Mutating a minibinder against a Bacteroidales phage integrase SAM-like domain

The target was a phage integrase SAM-like domain-containing protein from Bacteroidales.

Target sequence: MFRKDKPISLGAVDTAIITRFAKWLDEQKARNGTDQPLSLDTRMVILRATRAVFNQAYKDGHTTMVPNFKGLIHAGNRRRLNALTVEEVLRLWEYWLASPDKQSKYARAVGRWLLLYCLNGMNTIDMAKLVWTEKAAATQKYPQFVFIRSKIDRANKPIGKQLDETSVPIIPQLRQLLDVYASPYSPGELVFPDIFLNAVTDEQKAIRVHDFNRRISKTIKDVCESLGIQSVTPQYARNSFISALAHHGVMTAYIDYAVGHATSEVSALLAGYISNVTPAMMQAFNEKIFIMPPI

Starting binder sequence: MEFEEKIAEALKKIIKEKGLDPKNLTEKELVEIMKEASKEEGLEGLLKMFKKAYESSKGGDSEDFELWLALYAKFIIKTYLNR

Folding the sequences together gives this model.
């Protein structure tokens, strides 16, 4: 039931209303009491939520059309507010390579951040759960980790295929980092047993992950300052990975697969594309994260 | 739009019934009148729909949801009640 007996010609009015809402948001103040405007990120969240509300209202029969939000919601944060450029990543890489003791406090912080970056920008909980399998063996032509992301509801496993499964090619720089920080190759064993250490409960594991992330952020700050780059956190690793591949023109379908972004409609399309991406292609894509993108 | 107009009519009624000043509504009052509006016939389940849609867009931060709700109500009042 798409239409009541009332007006059809309000599409342009609806778009004008949403444009006015977006402009009006620019005039609103943050709640922190500083009289500062709402941040760009907050305004984009509000506009995406508004779009979602209208889409749901249309599906539920409460409205006859959805306003056009094109041009009002930015396509994502392509600026490096929360991401390093490849050039900046290369400065961290050269710092790590030049370090005489890769187990020093600073070298470890940089190396662990670079591990997250090389692991498709994986979050720390997934890194902590990573296990050796034969696919990751150095004798493989295209060695890779294969894992299931922790935020996926495992009770809803797809029939005959695990669309939530992700492959991470072990590029040369990742191999060098693994040689220093990973456990010895042993199928079935944790790659990074030191992250959880003795934690058993979900609460203990969460504390370990929080501490791991905090130590990286605090320690790497000093290195970033000395290198003249912005301070980073573990969360920057995902955005930096995305940005690096995007600037190389790597197909969006692969990037979304690699970092675990999917909607139900996009997931079906991505499954088709990913089934045709070979391990050799994944390796070639991921190698670009240490290559300056073309101008 | 018919959907926003229904919300605006419900908010107008509730503002009048509560003796509130539509130009000087607090964030808490804005949230409250939106909650009351969701009880109006034809708007049943409005808050549940808004919360579901908001969570799909942001990942479920409930503190920011009430900010969104208040801002949306304030905008509707300004737009449709000539404030």

All structures and binding changes described here were computed, not measured.

The first trial made K74S in helix 4 of the binder. Binding-wise, the variant was predicted to be impaired relative to the template, meaning the best design so far, here the starting one. Lys74 had rested against the target's Trp24, and with serine the binder could no longer be placed reliably. Lysine's long hydrocarbon stem can cover an indole ring, and serine was probably too short to do so.

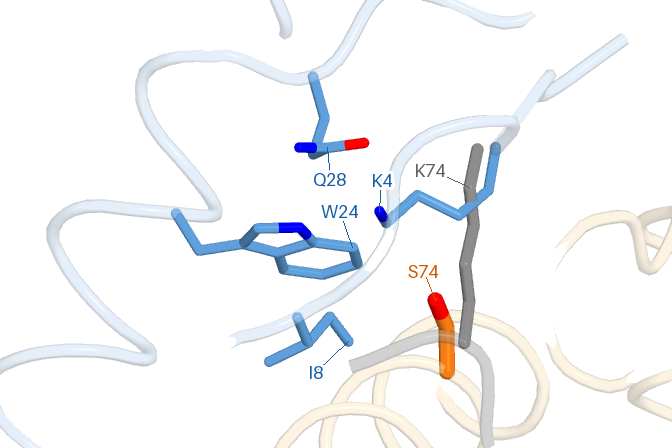
K74S near the target's Trp24 and Gln28, with the old side chain in gray, the new one in orange and target residues in blue. In every panel, a dashed line is a polar contact in that particular model; the description keeps to bonds found in a majority of the models.

Trial 2 made F75Q, one position along, and predicted target engagement was reduced. Phe75 had sat among the target's Ile17, Arg20, Phe21 and Trp24, a largely nonpolar patch well suited to an aromatic ring. The glutamine variant had no dependable bound arrangement, perhaps because a flexible polar side chain filled that patch poorly.

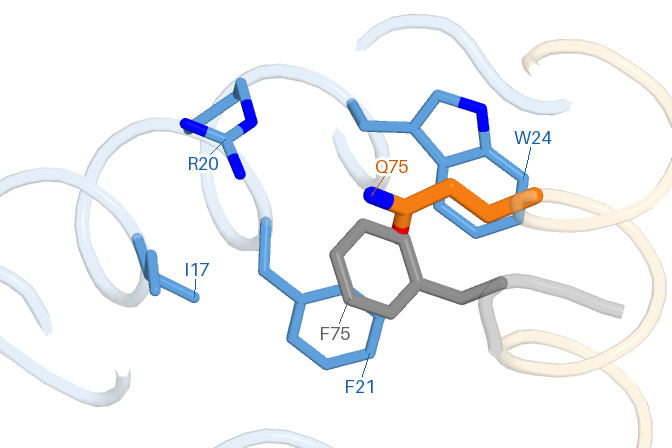
F75Q with the target's Ile17, Arg20, Phe21 and Trp24.

With F75L introduced in trial 3, the computed verdict for binding was impairment. Leucine kept the position hydrophobic, yet the binder's placement again became uncertain. Taken with the glutamine result, this suggested that the surface around the target's Phe21 and Trp24 needed the size or flat shape of the ring, and that hydrophobicity alone was not enough.

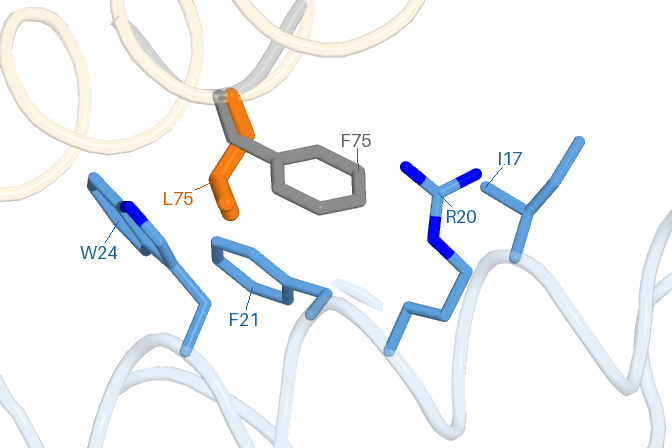
F75L, superimposed on the template's pose, with the target's Ile17, Arg20, Phe21 and Trp24.

Trial 4 put G42Y into a binder loop. Binding-wise, the variant was predicted to be essentially unchanged. Gly42 had only grazed the target's His62, and the much larger tyrosine did no more, so the added bulk apparently found nothing to fill. The template kept its glycine.

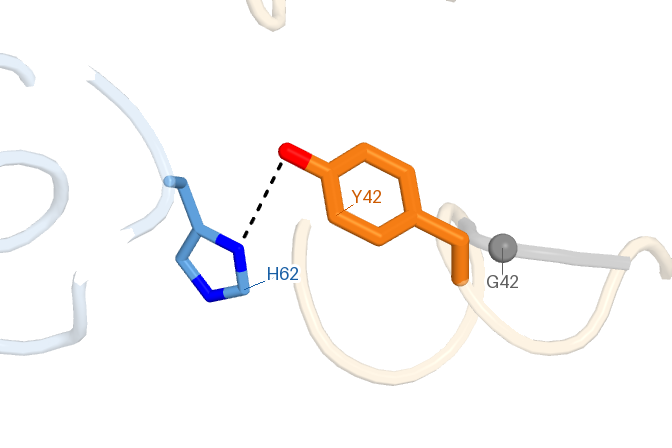
G42Y beside the target's His62, with the template superimposed on the variant's pose.

Trial 5 made E4P near the start of helix 1, and modelled engagement was comparable to the template's. Glu4 had placed a negative charge near the target's Asp14. Proline removed that charge and met the target's Phe54, while the binder's Phe3 gained a main-chain hydrogen bond with His62 and its Leu71 reached Ile46. These contacts looked favorable and did not explain the flat result. The mutation was not kept.

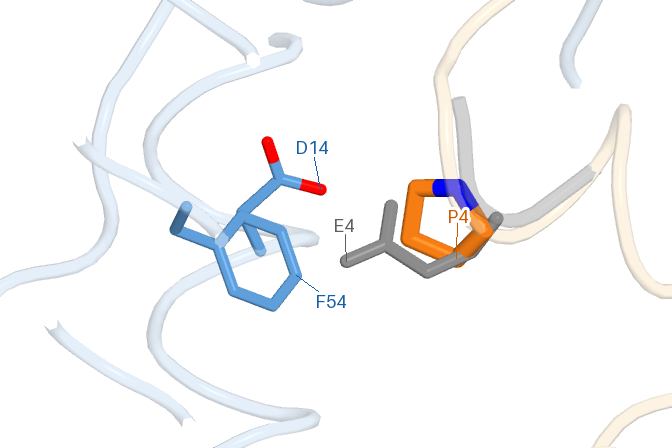
E4P with the target's Asp14 and Phe54.

When E63Y, K74Y and F75V were introduced together in trial 6, the predicted verdict was weaker binding. All three lay in helix 4, where Glu63 had brushed the target's Arg31, Lys74 had covered Trp24 and Phe75 had occupied the neighboring nonpolar patch. No reliable complex emerged. Losing the Phe75 ring was a plausible cause given the earlier trials, but the three effects could not be separated.

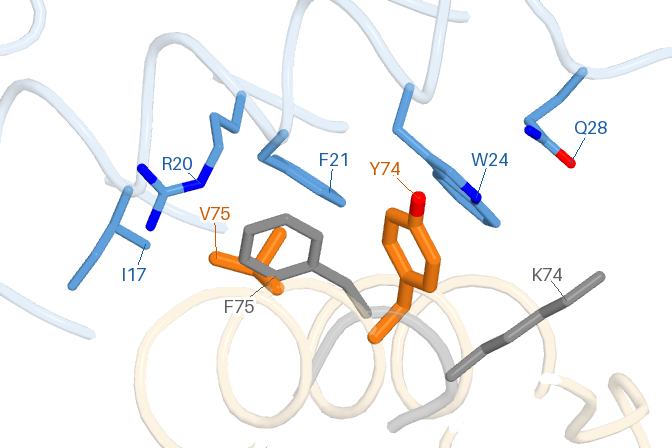
F75V and K74Y with the target's Ile17, Arg20, Phe21, Trp24 and Gln28.

Trial 7 combined F50L, L71M and T79I. Binding-wise, this variant was expected to be impaired. Phe50, in helix 3, had leaned on the target's Val53. In helix 4, Leu71 had met Trp24 and Gln28, and Thr79 had just reached Arg20. All the replacements were hydrophobic, yet the binding mode became uncertain. Side-chain shape may have mattered at these positions, though no single mutation could be blamed.

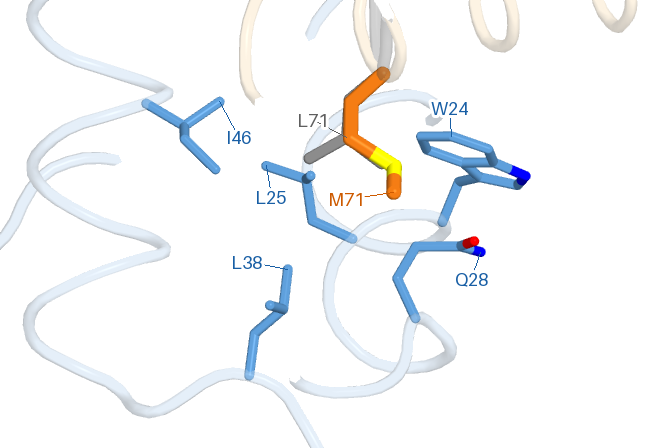
L71M, superimposed on the template's pose, with the target's Trp24, Leu25, Gln28, Leu38 and Ile46.

Trial 8 made M1S at the binder's N terminus, and predicted engagement improved. Met1 had made no consistent contact, whereas Ser1 formed a backbone hydrogen bond to the target's Asp14. A small polar residue may have let the chain end settle beside that carboxylate. The binder's Leu71 also reached the target's Ile46, although the same contact had appeared with E4P without benefit. The M1S variant became the template.

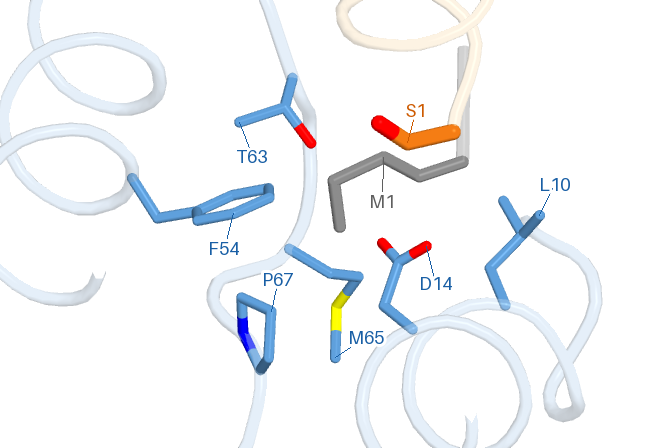
M1S with the target's Leu10, Asp14, Phe54 and Thr63.

With F3L introduced in trial 9, the computed verdict for binding was impairment. Phe3, in helix 1, had spanned the target's Val53, Ala57 and His62. Leucine lost Val53 and only skimmed the other two. The smaller side chain seemed unable to bridge from the target's helix to the adjoining loop, and Phe3 was retained.

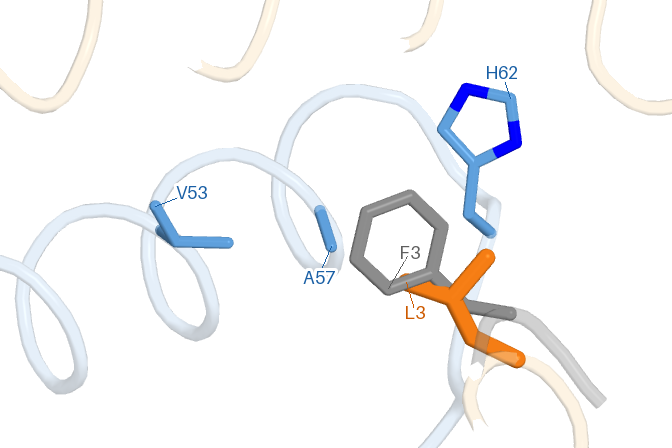
F3L with the target's Val53, Ala57 and His62.

Trial 10 combined the reversion S1M with F50W and W68F. Binding-wise, the variant was predicted to be worse than the template. Met1 gave up the bond to the target's Asp14, while Trp50 met Val53 much as Phe50 had. Trp68, in helix 4, had lain against the target's Ile46, Ala49, Thr50 and Val53, hydrogen bonding to Thr50 and the Ile46 backbone. Phenylalanine, with no ring NH to donate, kept only the packing against Ile46 and Ala49.

The binder also shifted. Its Tyr54, Asp64 and Tyr72 picked up the target's Val45, Arg31 and Phe21 respectively, while its Glu4 left Phe54 and its Leu71 left Ile46. Losing the indole probably hurt, but the reversion had also undone a favorable mutation, so the cost could not be assigned to W68F alone.

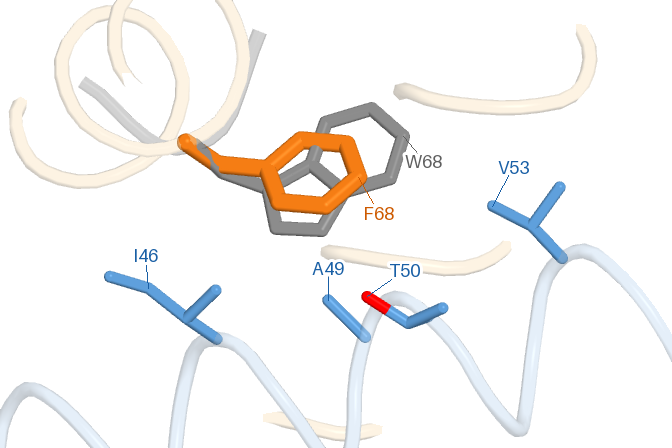
W68F with the target's Ile46, Ala49, Thr50 and Val53.

Trial 11 made Y72W in helix 4, and modelled engagement rose above the template's. Tyr72 had made only glancing contact with the target's Thr50 and Phe54. Tryptophan fitted against both, extended to Ile18 and Phe21, and hydrogen bonded to Thr50. The larger ring appeared to fill a nonpolar hollow between target helices while supplying a partner for the hydroxyl there. Elsewhere, the binder's Leu71 gained the target's Leu25, Lys74 hydrogen bonded to Gln28, and Phe3 traded Val53 for Thr63. Y72W was carried forward with M1S.

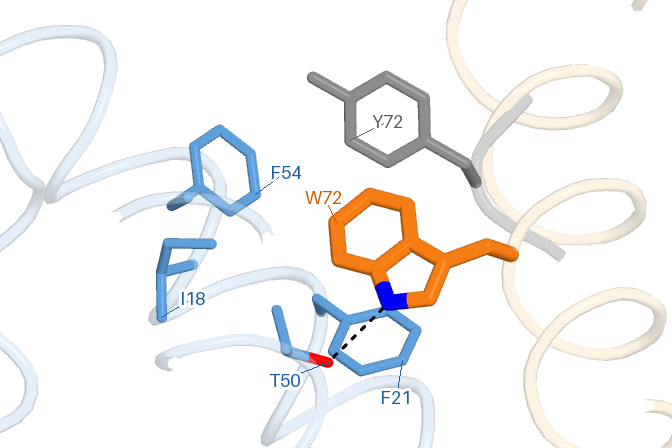
Y72W with the target's Ile18, Phe21, Thr50 and Phe54.

When E4L, S57A and D64N were introduced in trial 12, the predicted verdict for binding was improvement. In this template Glu4 touched the target's Phe54 but still sat near Asp14. Leucine removed the like-charge pairing, kept Phe54 and added Ile17. In the loop after helix 3, the binder's Ser57 had lightly touched the target's Arg48, Ala49 and Ala52, and alanine settled more closely against the first two. The binder's Lys58 gained a backbone hydrogen bond to Arg48, while its Trp68 lost Ala49. Position 64, in helix 4, had no persistent contact before or after.

Better nonpolar fit at positions 4 and 57 was a reasonable reading, though neither mutation was isolated, and E4P had suggested that removing the charge was not sufficient. All three mutations entered the template.

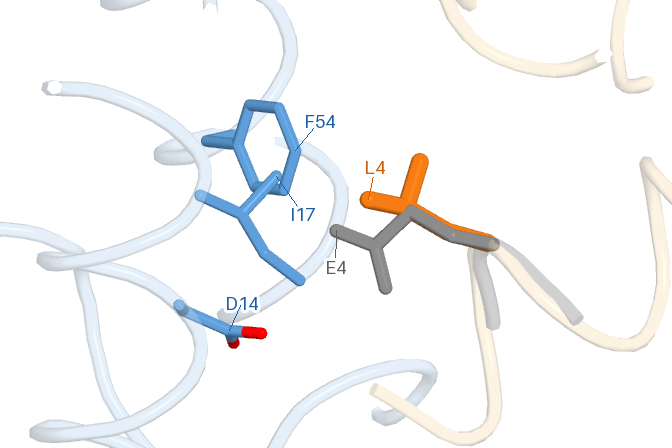
E4L with the target's Asp14, Ile17 and Phe54.

Trial 13 made R83Q at the binder's C terminus. Binding-wise, the variant was predicted to be about the same. Neither arginine nor glutamine engaged the target consistently, so this charge seemed to matter little. Arg83 stayed.

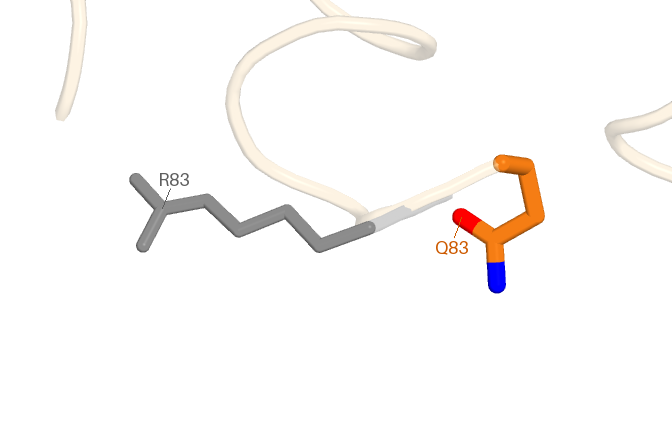
R83Q, with the template superimposed on the variant's pose and no target residue near enough to draw.

Trial 14 made K16E in helix 1, and computed engagement was reduced. Neither side chain held a contact with the target. Elsewhere, the binder's Phe3 moved from the target's Thr63 to Val53 and Phe54, and Ser1 gained a backbone bond to Asp14, while Lys58 lost its bond to Arg48 and Trp68 its packing on Thr50. These mixed changes gave no clear explanation, and any effect of the charge reversal was presumably indirect. Lys16 was kept.

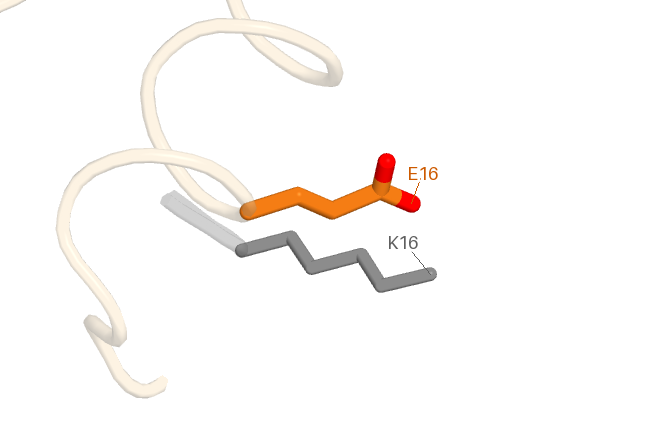
K16E, with no target residue near enough to draw.

With E27K, Y54F and K58M introduced in trial 15, the predicted verdict for binding was impairment. Glu27, in helix 2, had formed a salt bridge with the target's Arg31, whereas lysine, now sharing the arginine's charge, merely grazed Asn32. The binder's Phe54 met the target's Ala49 as Tyr54 had. Met58 lay against Val45 and Ala49 but lacked the backbone bond to Arg48.

The binder shifted, bringing its Leu46, Ala53 and Leu67 onto the target's His62, Gln56 and Ile46 respectively. At the same time its Phe3 left Ala57 and His62, and its Leu4 left the target's Phe54. The broken salt bridge was a likely contributor, but it was not tested alone, and the template stood.

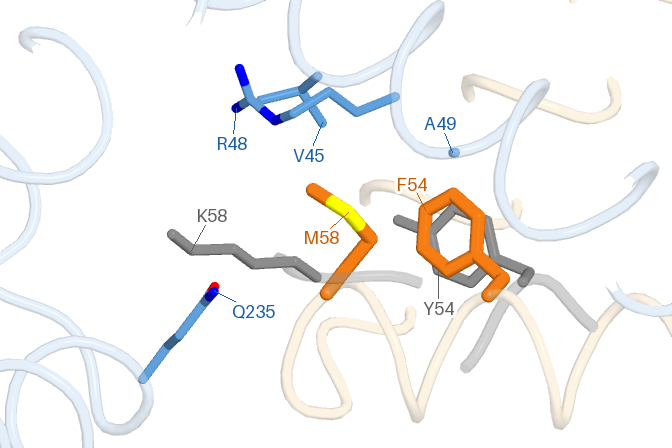
K58M and Y54F with the target's Val45, Arg48 and Ala49, the template superimposed on the variant's pose.

The best design overall was the one from trial 12, carrying M1S, E4L, S57A, D64N and Y72W. Its interface was modelled with confidence, and its predicted binding was far better than that of the starting design.

Final binder sequence: SEFLEKIAEALKKIIKEKGLDPKNLTEKELVEIMKEASKEEGLEGLLKMFKKAYESAKGGDSENFELWLALWAKFIIKTYLNR

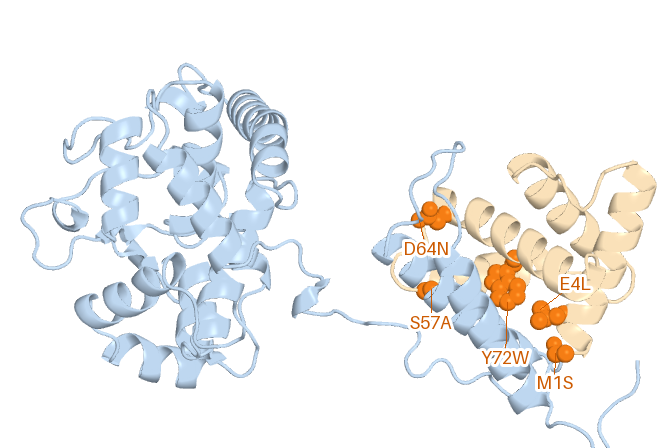
The final complex, with the target in pale blue, the binder in pale orange and side chains that differ from the start as orange spheres.

The predictions favored a binder that laid large aromatic side chains from helix 4 across the target's helices. Phe75 suited the patch around Phe21 and Trp24, while Trp72 and Trp68 combined nonpolar packing with hydrogen bonds to Thr50. Beside them, the long side chain of Lys74 served both Trp24 and Gln28. In helix 1, the predictions preferred an aromatic Phe3 against the target's Ala57 and His62, with a small polar residue at position 1 near Asp14. Evidence from combined mutations, and therefore less certain, supported leucines at binder positions 4 and 71, phenylalanine at 50, alanine at 57 and an acidic residue at 27 facing the target's Arg31.

The changes to avoid, by these predictions, were shrinking the aromatic anchors, shortening Lys74 and reversing the charge at binder position 16 or, probably, 27. Added bulk was predicted to help where a hollow could receive it, as at position 72, and to bring nothing at the peripheral position 42.